# Reading the interface of a minibinder for a RelE/ParE toxin

The target is a type II toxin-antitoxin system RelE/ParE family toxin from Flavobacterium sp.: MKIVWSIFATKQLKKIRESYSQNTISNIIIRTKALKEFPFIGQKEELLNFRNEDFRYLIEGKFKIIYCVDKETIRIYSVFHTKQNPEKIKNLD

The starting design is an 84-residue minibinder: MSEEEEEDEFISEEALAMLMAIYASVPNEGLSAEEQFERAKERLMELVAKLGYSPETEKAAAQVLKVMEREYKELVEAEEKEKQ

Here is the predicted structure of the unmutated complex.
């Protein structure tokens, strides 16, 4: 299994680092590494059911990490603070 | 939608690590968009030299450069919109 990160998610990590710390984004990245052994450990993301893909999420601290599994690739689509409006994740592009 | 388009919208873990290290080391304050881009490129070259050249590192570096170029273009476009 390999992990890839969307350009959108990388921009979100940049903003998170600016607002919080390097340790915060390091913890988020470390959290995603568990997906290599346990790709389906995340809960299903019901807000994305309309897309037909199996989107799931992990929580790290106050941040939510949206991902899906595509064959042998784990795609990280979005990372955002849990107090932000979750409806924005419907526009992952 | 082609696989090439999806690959252009995602980067590897190694590329992400390089990109985050560059963001940590290149200050935004007091630098123009062009200066920030040039400093980021210098830092990328330093990281590649330190890690050693390999096909994997070169691929990751190319992904990082593409992301940095997109960010630079977006900033320049935003500056042009302010003039209009």
């Amino acid at each position: 299994m390999k992990i890839v990160w969307s350009i959108f998610a990388t921009k979100q990590l940049k903003k998170i680092r600016e607002s919080y710390s390097q340790n915060t984004i390091s913890n988020i990245i470390i959290r995603t590494k568990a997906l290599k052994e346990f790709p389906f450990i995340g809960q299903k993301e019901e807000l994305l059911n309309f897309r037909n893909e199996d989107f799931r999420y992990l929580i790290e601290g106050k941040f939510k990490i949206i991902y899906c599994v595509d064959k042998e690739t784990i795609r990280i689509y979005s990372v955002f603070h849990t107090k932000q409006n979750p409806e924005k994740i419907k526009n992952l592009d | 939608m082609s696989e090439e388009e999806e690959e252009d919208e995602f980067i590897s873990e190694e590329a992400l690590a390089m990109l985050m290290a560059i963001y940590a080391s290149v200050p935004n304050e007091g630098l123009s968009a062009e200066e920030q881009f040039e400093r980021a490129k210098e830092r990328l070259m330093e990281l590649v030299a330190k890690l050693g050249y390999s096909p994997e590192t070169e691929k990751a570096a190319a992904q990082v450069l593409k992301v940095m170029e997109r960010e630079y273009k977006e900033l320049v476009e935003a500056e042009e919109k302010e003039k209009q």

The site spans the target's first strand (Ile3 to Ser6), neighboring strand residues Arg75 and Tyr77, a helical face including Ile7, Thr10, Leu13, Lys14 and Ile29, and the tail at Asp93. All structures here are modeled, and every statement about binding is a prediction rather than a measurement.

Each candidate alters the working design, the best so far. Changes are always in the binder, and the residues they contact are the target's.

## The strand's approach and the second helix

What does E9R do, where the binder's Glu9 makes only a backbone hydrogen bond to target Ile7? It is computed to be favorable, and joins the working design. Arg9 keeps that bond and adds a salt bridge to Asp93, probably profiting from a negative charge that glutamate could not use.

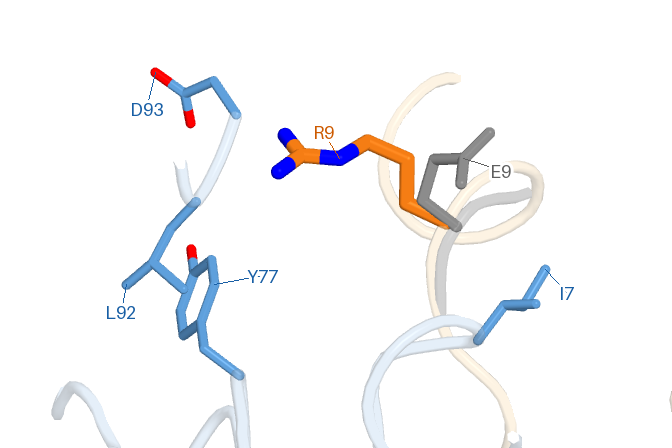
E9R near target Ile7 and Asp93, with the old side chain gray, the new one orange and the target blue. Only one of the repeated predictions is pictured each time, with dashes for its possible hydrogen bonds; a bond that most other predictions lack is treated as absent in the text.

How do E6S, E13S, L19Y and M20Y fare together? Glu6 pairs with target Arg75, Glu13 with Lys33 and Lys36; Leu19 grazes Thr10, and Met20 rests on Leu13 and Ile25. The candidate is expected to be a much weaker binder. Both tyrosines find packing and Ser13 bonds to the backbone of Ile3, but the lost salt bridges may outweigh this.

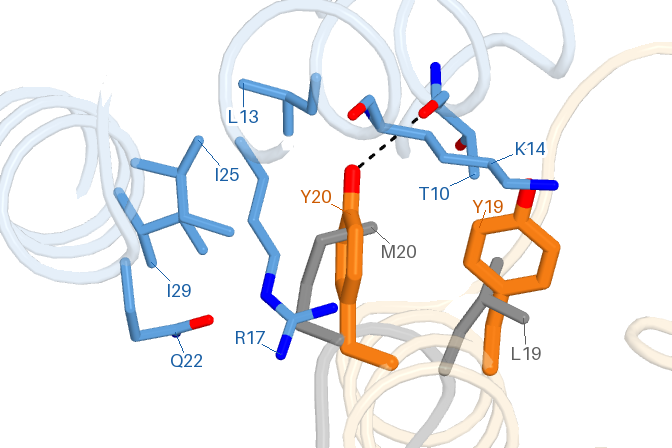
M20Y and L19Y beside target Thr10, Leu13, Lys14 and Ile25.

What about E6G, Y23V, A24F and R70Q? Besides Glu6's bridge, these involve Tyr23 on target Lys14 and Arg17, Ala24 skimming Arg17 and Gln22, and Arg70 on Ile7. The set is predicted to be harmful. Val23 and Phe24 both pack, and the binder's Glu7 takes over Arg75, but Gly6 and Gln70 lose contact and Tyr23's hydrogen bond goes. Glycine may also loosen the first helix.

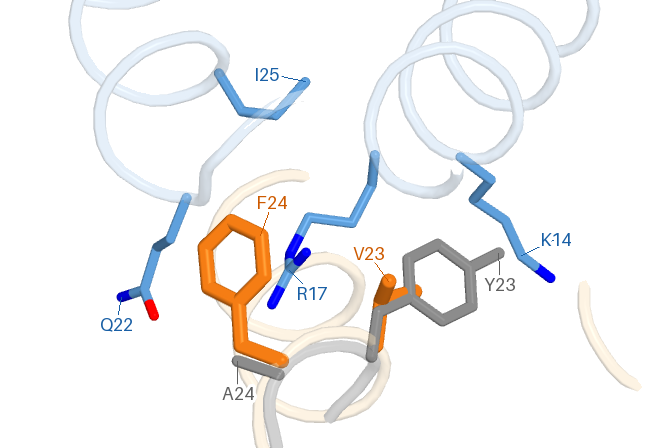
A24F and Y23V near target Lys14, Arg17, Gln22 and Ile25.

Do D8E, Y23F, A24S and V76K matter? Of the old residues only Tyr23 is well engaged; Asp8 brushes target Ile7, Ala24 is marginal and Val76 has no steady partner. They are predicted to be harmless, though without gain, and are not kept. Phe23 still packs on Lys14, suggesting that the hydrogen bond to Arg17 is dispensable.

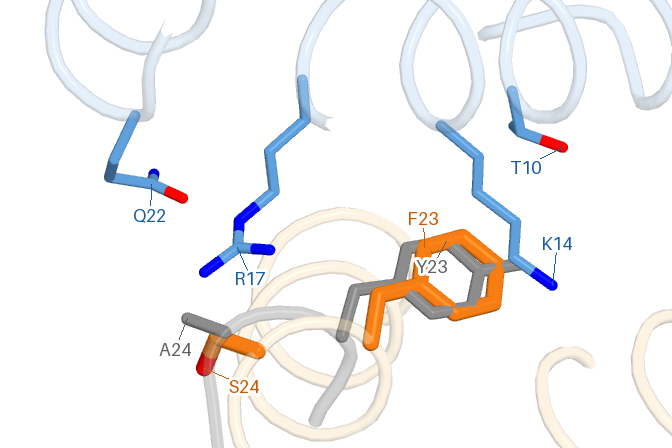
Y23F and A24S near target Lys14, Arg17 and Gln22.

## The loop and the fourth helix

What happens with N28S, where the loop's Asn28 hydrogen-bonds to target Glu18? It is predicted to be tolerated, with no advantage. Serine hardly reaches Glu18, so this bond probably contributes little, as is common where water competes.

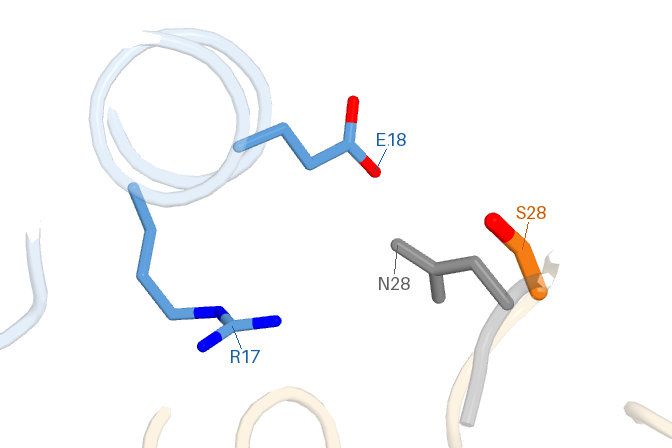
N28S near target Arg17 and Glu18.

And V67A, where Val67 in the fourth helix lies against target Ile7? This is expected to hurt. Alanine scarcely meets Ile7, which suggests that valine's extra methyl groups usefully cover this hydrophobic side chain.

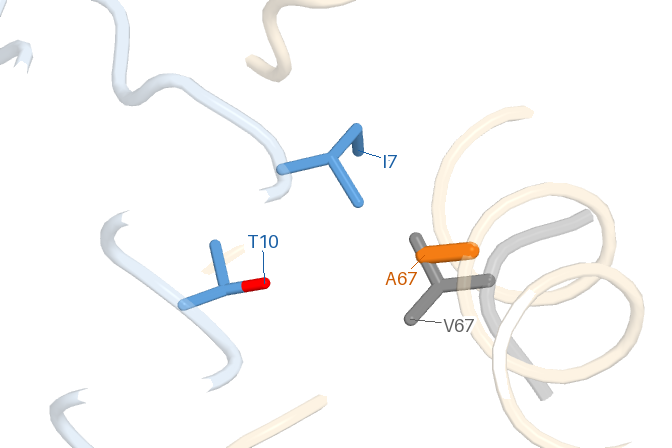
V67A beside target Ile7 and Thr10.

## The hydrophobic patch and its charged rim

What comes of E6R, L16F, A24K and R43L? Leu16 sits among target Trp5, Thr10, Leu13 and Ile29, Glu6 pairs with Arg75, Ala24 is marginal and Arg43 makes no steady contact. The computed effect is neutral, so the working design stands. Phe16 occupies the same patch and Lys24 reaches Gln22, while the Arg75 bridge disappears; gains and losses may cancel.

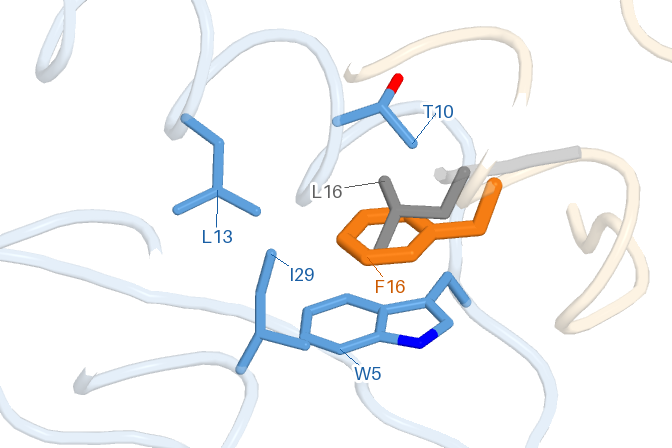
L16F among target Trp5, Thr10, Leu13 and Ile29.

How about R9L, E13R, L19F and E74V? Arg9 bridges to target Asp93, Glu13 to Lys33 and Lys36, and Glu74 to Lys11, while Leu19 grazes Thr10. The combination is predicted to be severely damaging. No reliable binding arrangement emerges, so any reason is tentative, but it removes complementary charges and could put arginine against lysines.

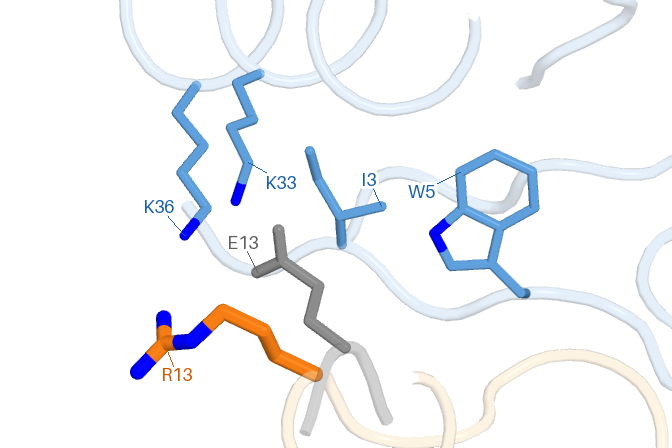
E13R laid onto the working design's pose, near target Ile3, Lys33 and Lys36.

Does K81A register, given that Lys81 has no steady target partner? It is predicted to be harmless, and is not retained. Alanine makes no contact either, as fits a position outside the interface.

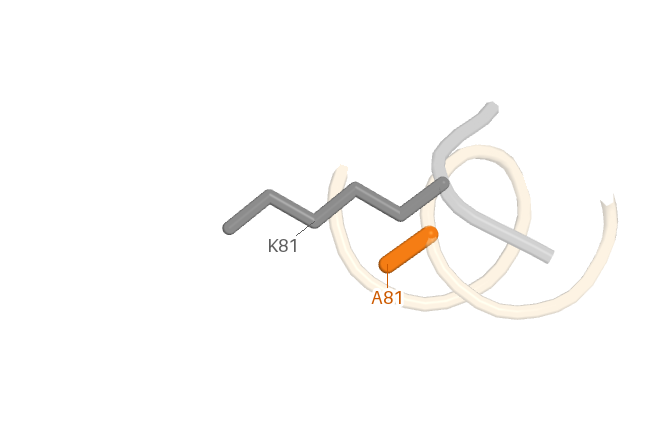
K81A, with no target residue close enough to draw.

What follows from E6P, F10E, L16I and R70E? The binder's Phe10 lies across target Val4, Trp5, Ser6, Arg75 and Tyr77; Glu6 holds Arg75, Leu16 the hydrophobic patch and Arg70 Ile7. The result is computed to be strongly unfavorable. Ile16 keeps its partners, and Glu10 and Glu70 gain salt bridges to Arg75 and Lys11. Yet most of the ring's packing goes, along with Glu6's bridge and Arg9's bonds, and the new charges apparently cannot compensate.

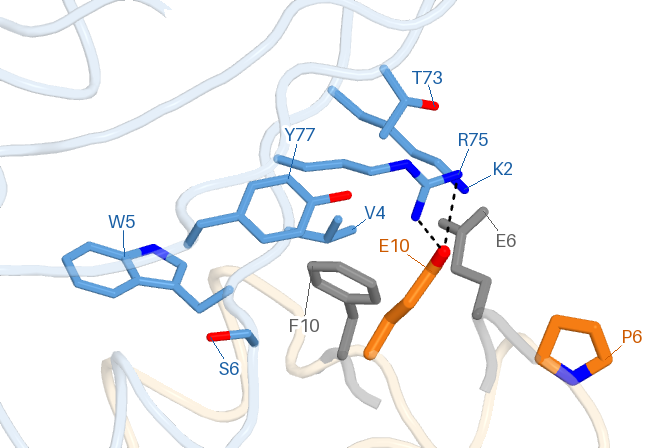
F10E and E6P near target Val4, Trp5, Arg75 and Tyr77.

Where do E6R, Y23H, V67T and E71R lead? The old residues meet, respectively, target Arg75, Lys14 and Arg17, Ile7, and Lys14, the last through a salt bridge. A weaker binder is expected. His23 gains a hydrogen bond to Glu18, but Arg6 crowds the like-charged Arg75, Arg71 loses Lys14 and Thr67 barely reaches Ile7. That last loss echoes V67A, though the blame may be shared.

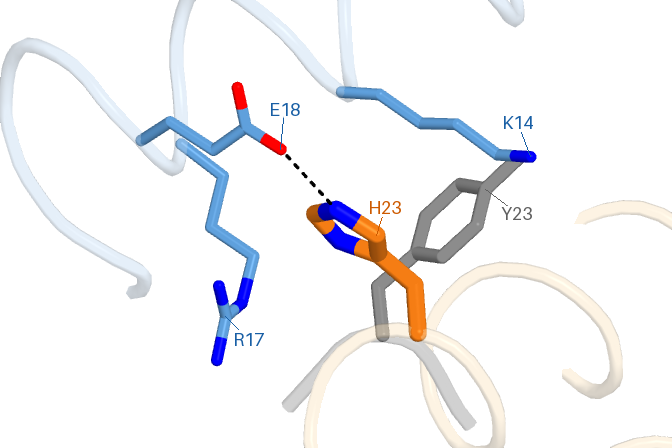
Y23H beside target Lys14, Arg17 and Glu18.

What do D8K, L16F, A40M and E71D bring? Asp8 brushes target Ile7, Leu16 occupies the patch, Ala40 has no steady partner and Glu71 pairs with Lys14. Together they are predicted to be advantageous, and all enter the working design. Phe16 keeps leucine's partners, Asp71 packs on Lys14, and Arg9 now also packs on Asp93. The larger ring may fill the patch better, but L16F was earlier part of a neutral set, and the contacts do not single out a cause.

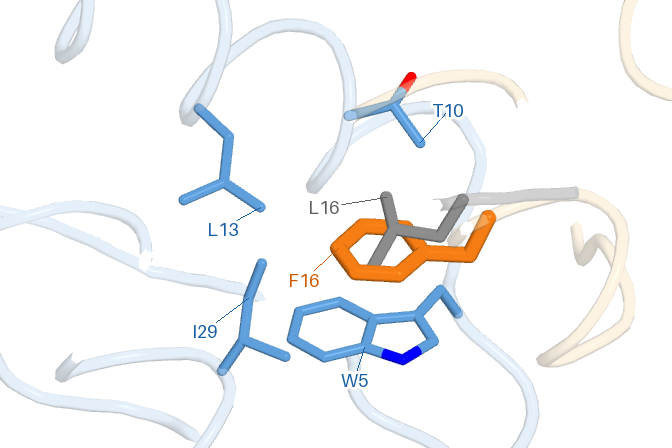
L16F against target Trp5, Thr10, Leu13 and Ile29.

## The paired strand and its flanks

What of R9W, I11M, K66L and D71N? Arg9 now holds target Asp93 and the backbone of Leu92, Ile11 packs on Trp5 and Ile7, Lys66 on Ile7, and Asp71 on Lys14. These changes are expected to hurt. The backbone bonds at binder positions 9 and 11 survive, but those side-chain contacts all go, suggesting that strand pairing needs their support.

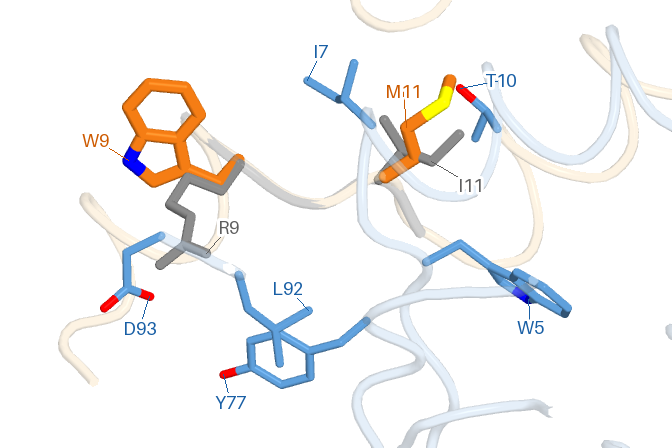
R9W and I11M near target Trp5, Ile7, Leu92 and Asp93.

What does F10D do alone, replacing the ring that spans target Val4 to Ser6, Arg75 and Tyr77? It is predicted to be very harmful. Asp10 forms a salt bridge with Arg75 but leaves Ser6 and Tyr77; the binder shifts, and its Glu6 loses Arg75. A small charged group seems a poor substitute for a broad nonpolar surface.

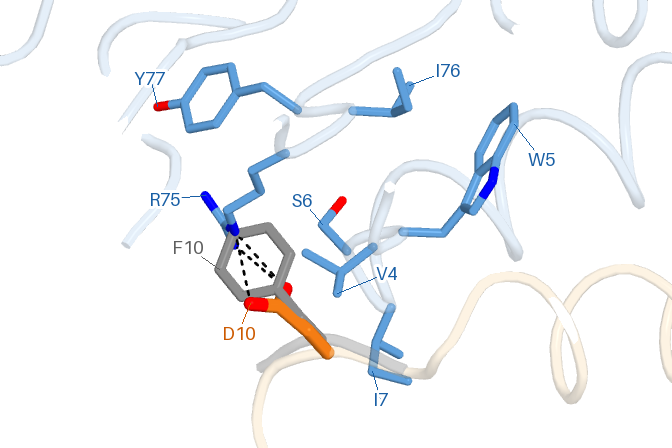
F10D near target Val4, Trp5, Arg75 and Tyr77.

How much rides on R70V, when Arg70 hydrogen-bonds to target Thr10 and the backbone of Ile7, and packs on Ile7 and Lys11? The change is predicted to be tolerated, without gain, so arginine stays. Val70 only skims Lys11, but the binder's Asp71 acquires a salt bridge to Lys14, perhaps offsetting the loss.

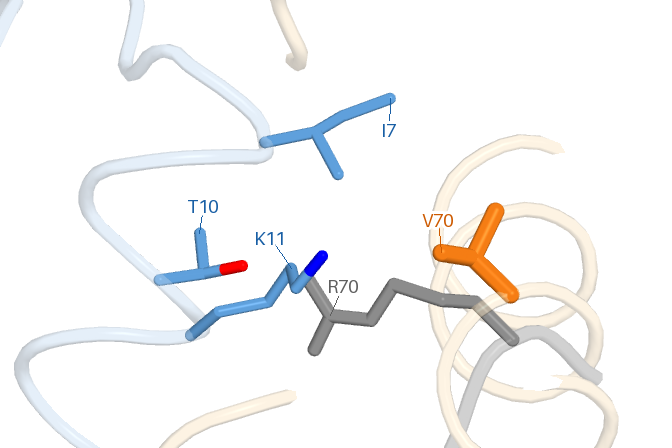
R70V beside target Ile7, Thr10 and Lys11.

What results from R9Q, F10W, I11L and D71E? Arg9 holds the target's tail, Phe10 its strands, Ile11 its Trp5 and Ile7, and Asp71 its Lys14. The set is computed to be unfavorable. Trp10 retains the ring's partners and Glu71 bridges to Lys14, but Gln9 releases the tail and Leu11 no longer packs on Trp5. Those losses are plausible causes, although tryptophan is not tested alone.

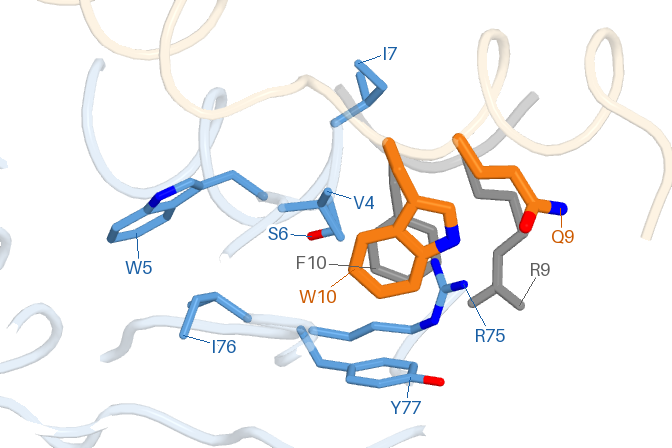
F10W and R9Q near target Trp5, Ile7, Arg75 and Tyr77.

Does N28S behave differently here, where Asn28 only brushes target Glu18? Again it is predicted to be harmless, and is left out. Serine has no steady contact, consistent with a peripheral loop.

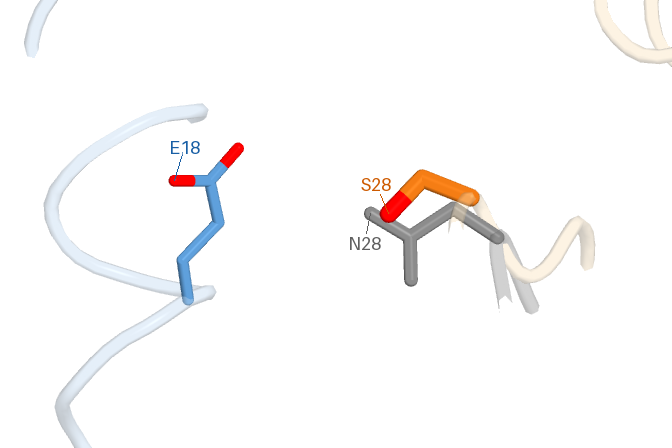
N28S near target Glu18.

How do K8M, R9S, F10L and R70I play out? Lys8 grazes target Ile7, Arg9 holds the tail, Phe10 covers the strands, and Arg70 meets Ile7, Thr10 and Lys11. This candidate is expected to be a weaker binder. The binder's Met8 and Glu7 reach target Phe8, and Ile70 still packs on Ile7. However, Ser9 loses the tail, Leu10 misses Trp5 and Tyr77, and Glu6 loses Arg75, which together probably cost more.

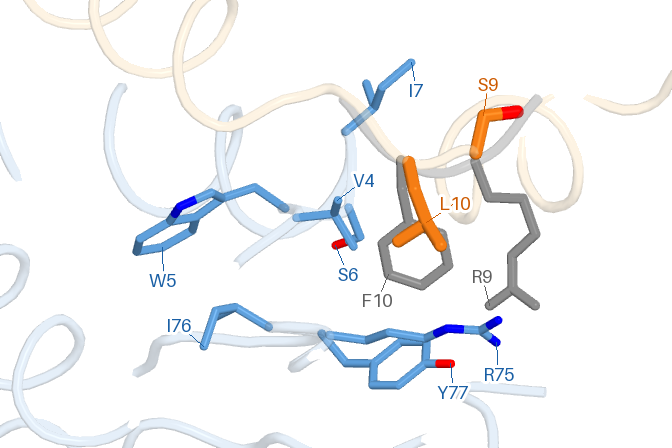
F10L and R9S near target Val4, Trp5, Arg75 and Tyr77.

And F10I, I11W, L19I and A24Y? Phe10 and Ile11 sit along the target's first strand, Leu19 packs on Thr10, and Ala24 skims Arg17 and Gln22. They are predicted to be highly damaging. The model finds no convincing placement, so contacts cannot explain the result; reshaping both strand residues at once may spoil their fit.

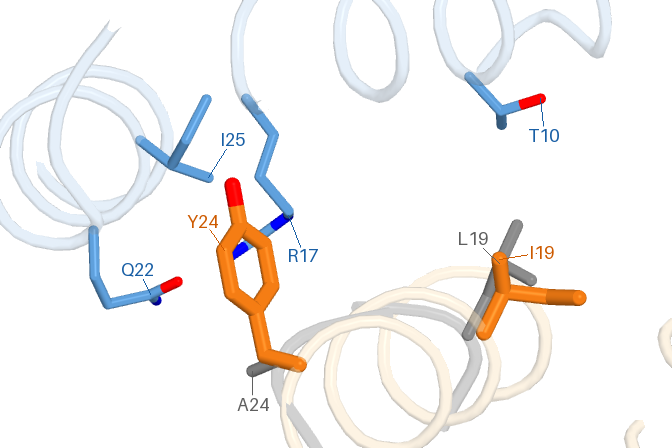
A24Y and L19I laid onto the working design's pose, near target Thr10, Arg17, Gln22 and Ile25.

## The whole interface

The best design carries D8K, E9R, L16F, A40M and E71D. It is expected to be a stronger binder than the start, and its interface is modeled with confidence.

Its sequence is: MSEEEEEKRFISEEAFAMLMAIYASVPNEGLSAEEQFERMKERLMELVAKLGYSPETEKAAAQVLKVMERDYKELVEAEEKEKQ

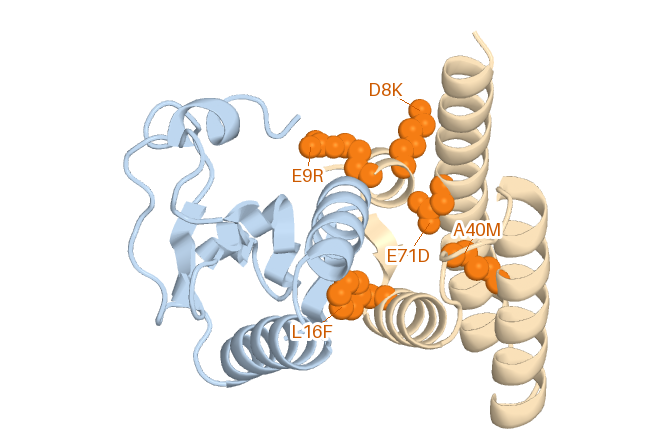
The final complex, with the target pale blue, the binder pale orange and the changed side chains as orange spheres.

The predictions favor a short binder strand paired with the target's first strand. It carries Arg9 to reach target Asp93, an aromatic Phe10 over Val4, Trp5 and Tyr77, and Ile11 against Trp5 and Ile7. Beside it, they favor leucine or phenylalanine at binder position 16 for the hydrophobic patch, and Val67 covering target Ile7. The evidence for Arg9, Phe10 and Val67 is clearest, since each is tested by a lone change.

Acidic residues at binder positions 6, 13, 71 and 74 appear to suit the target's basic rim, though they are only tested in groups. Positions 28 and 81 accept smaller residues, and position 70 tolerates valine. The predictions argue against trading Phe10 for an acid, shrinking Val67, or stripping several complementary charges at once.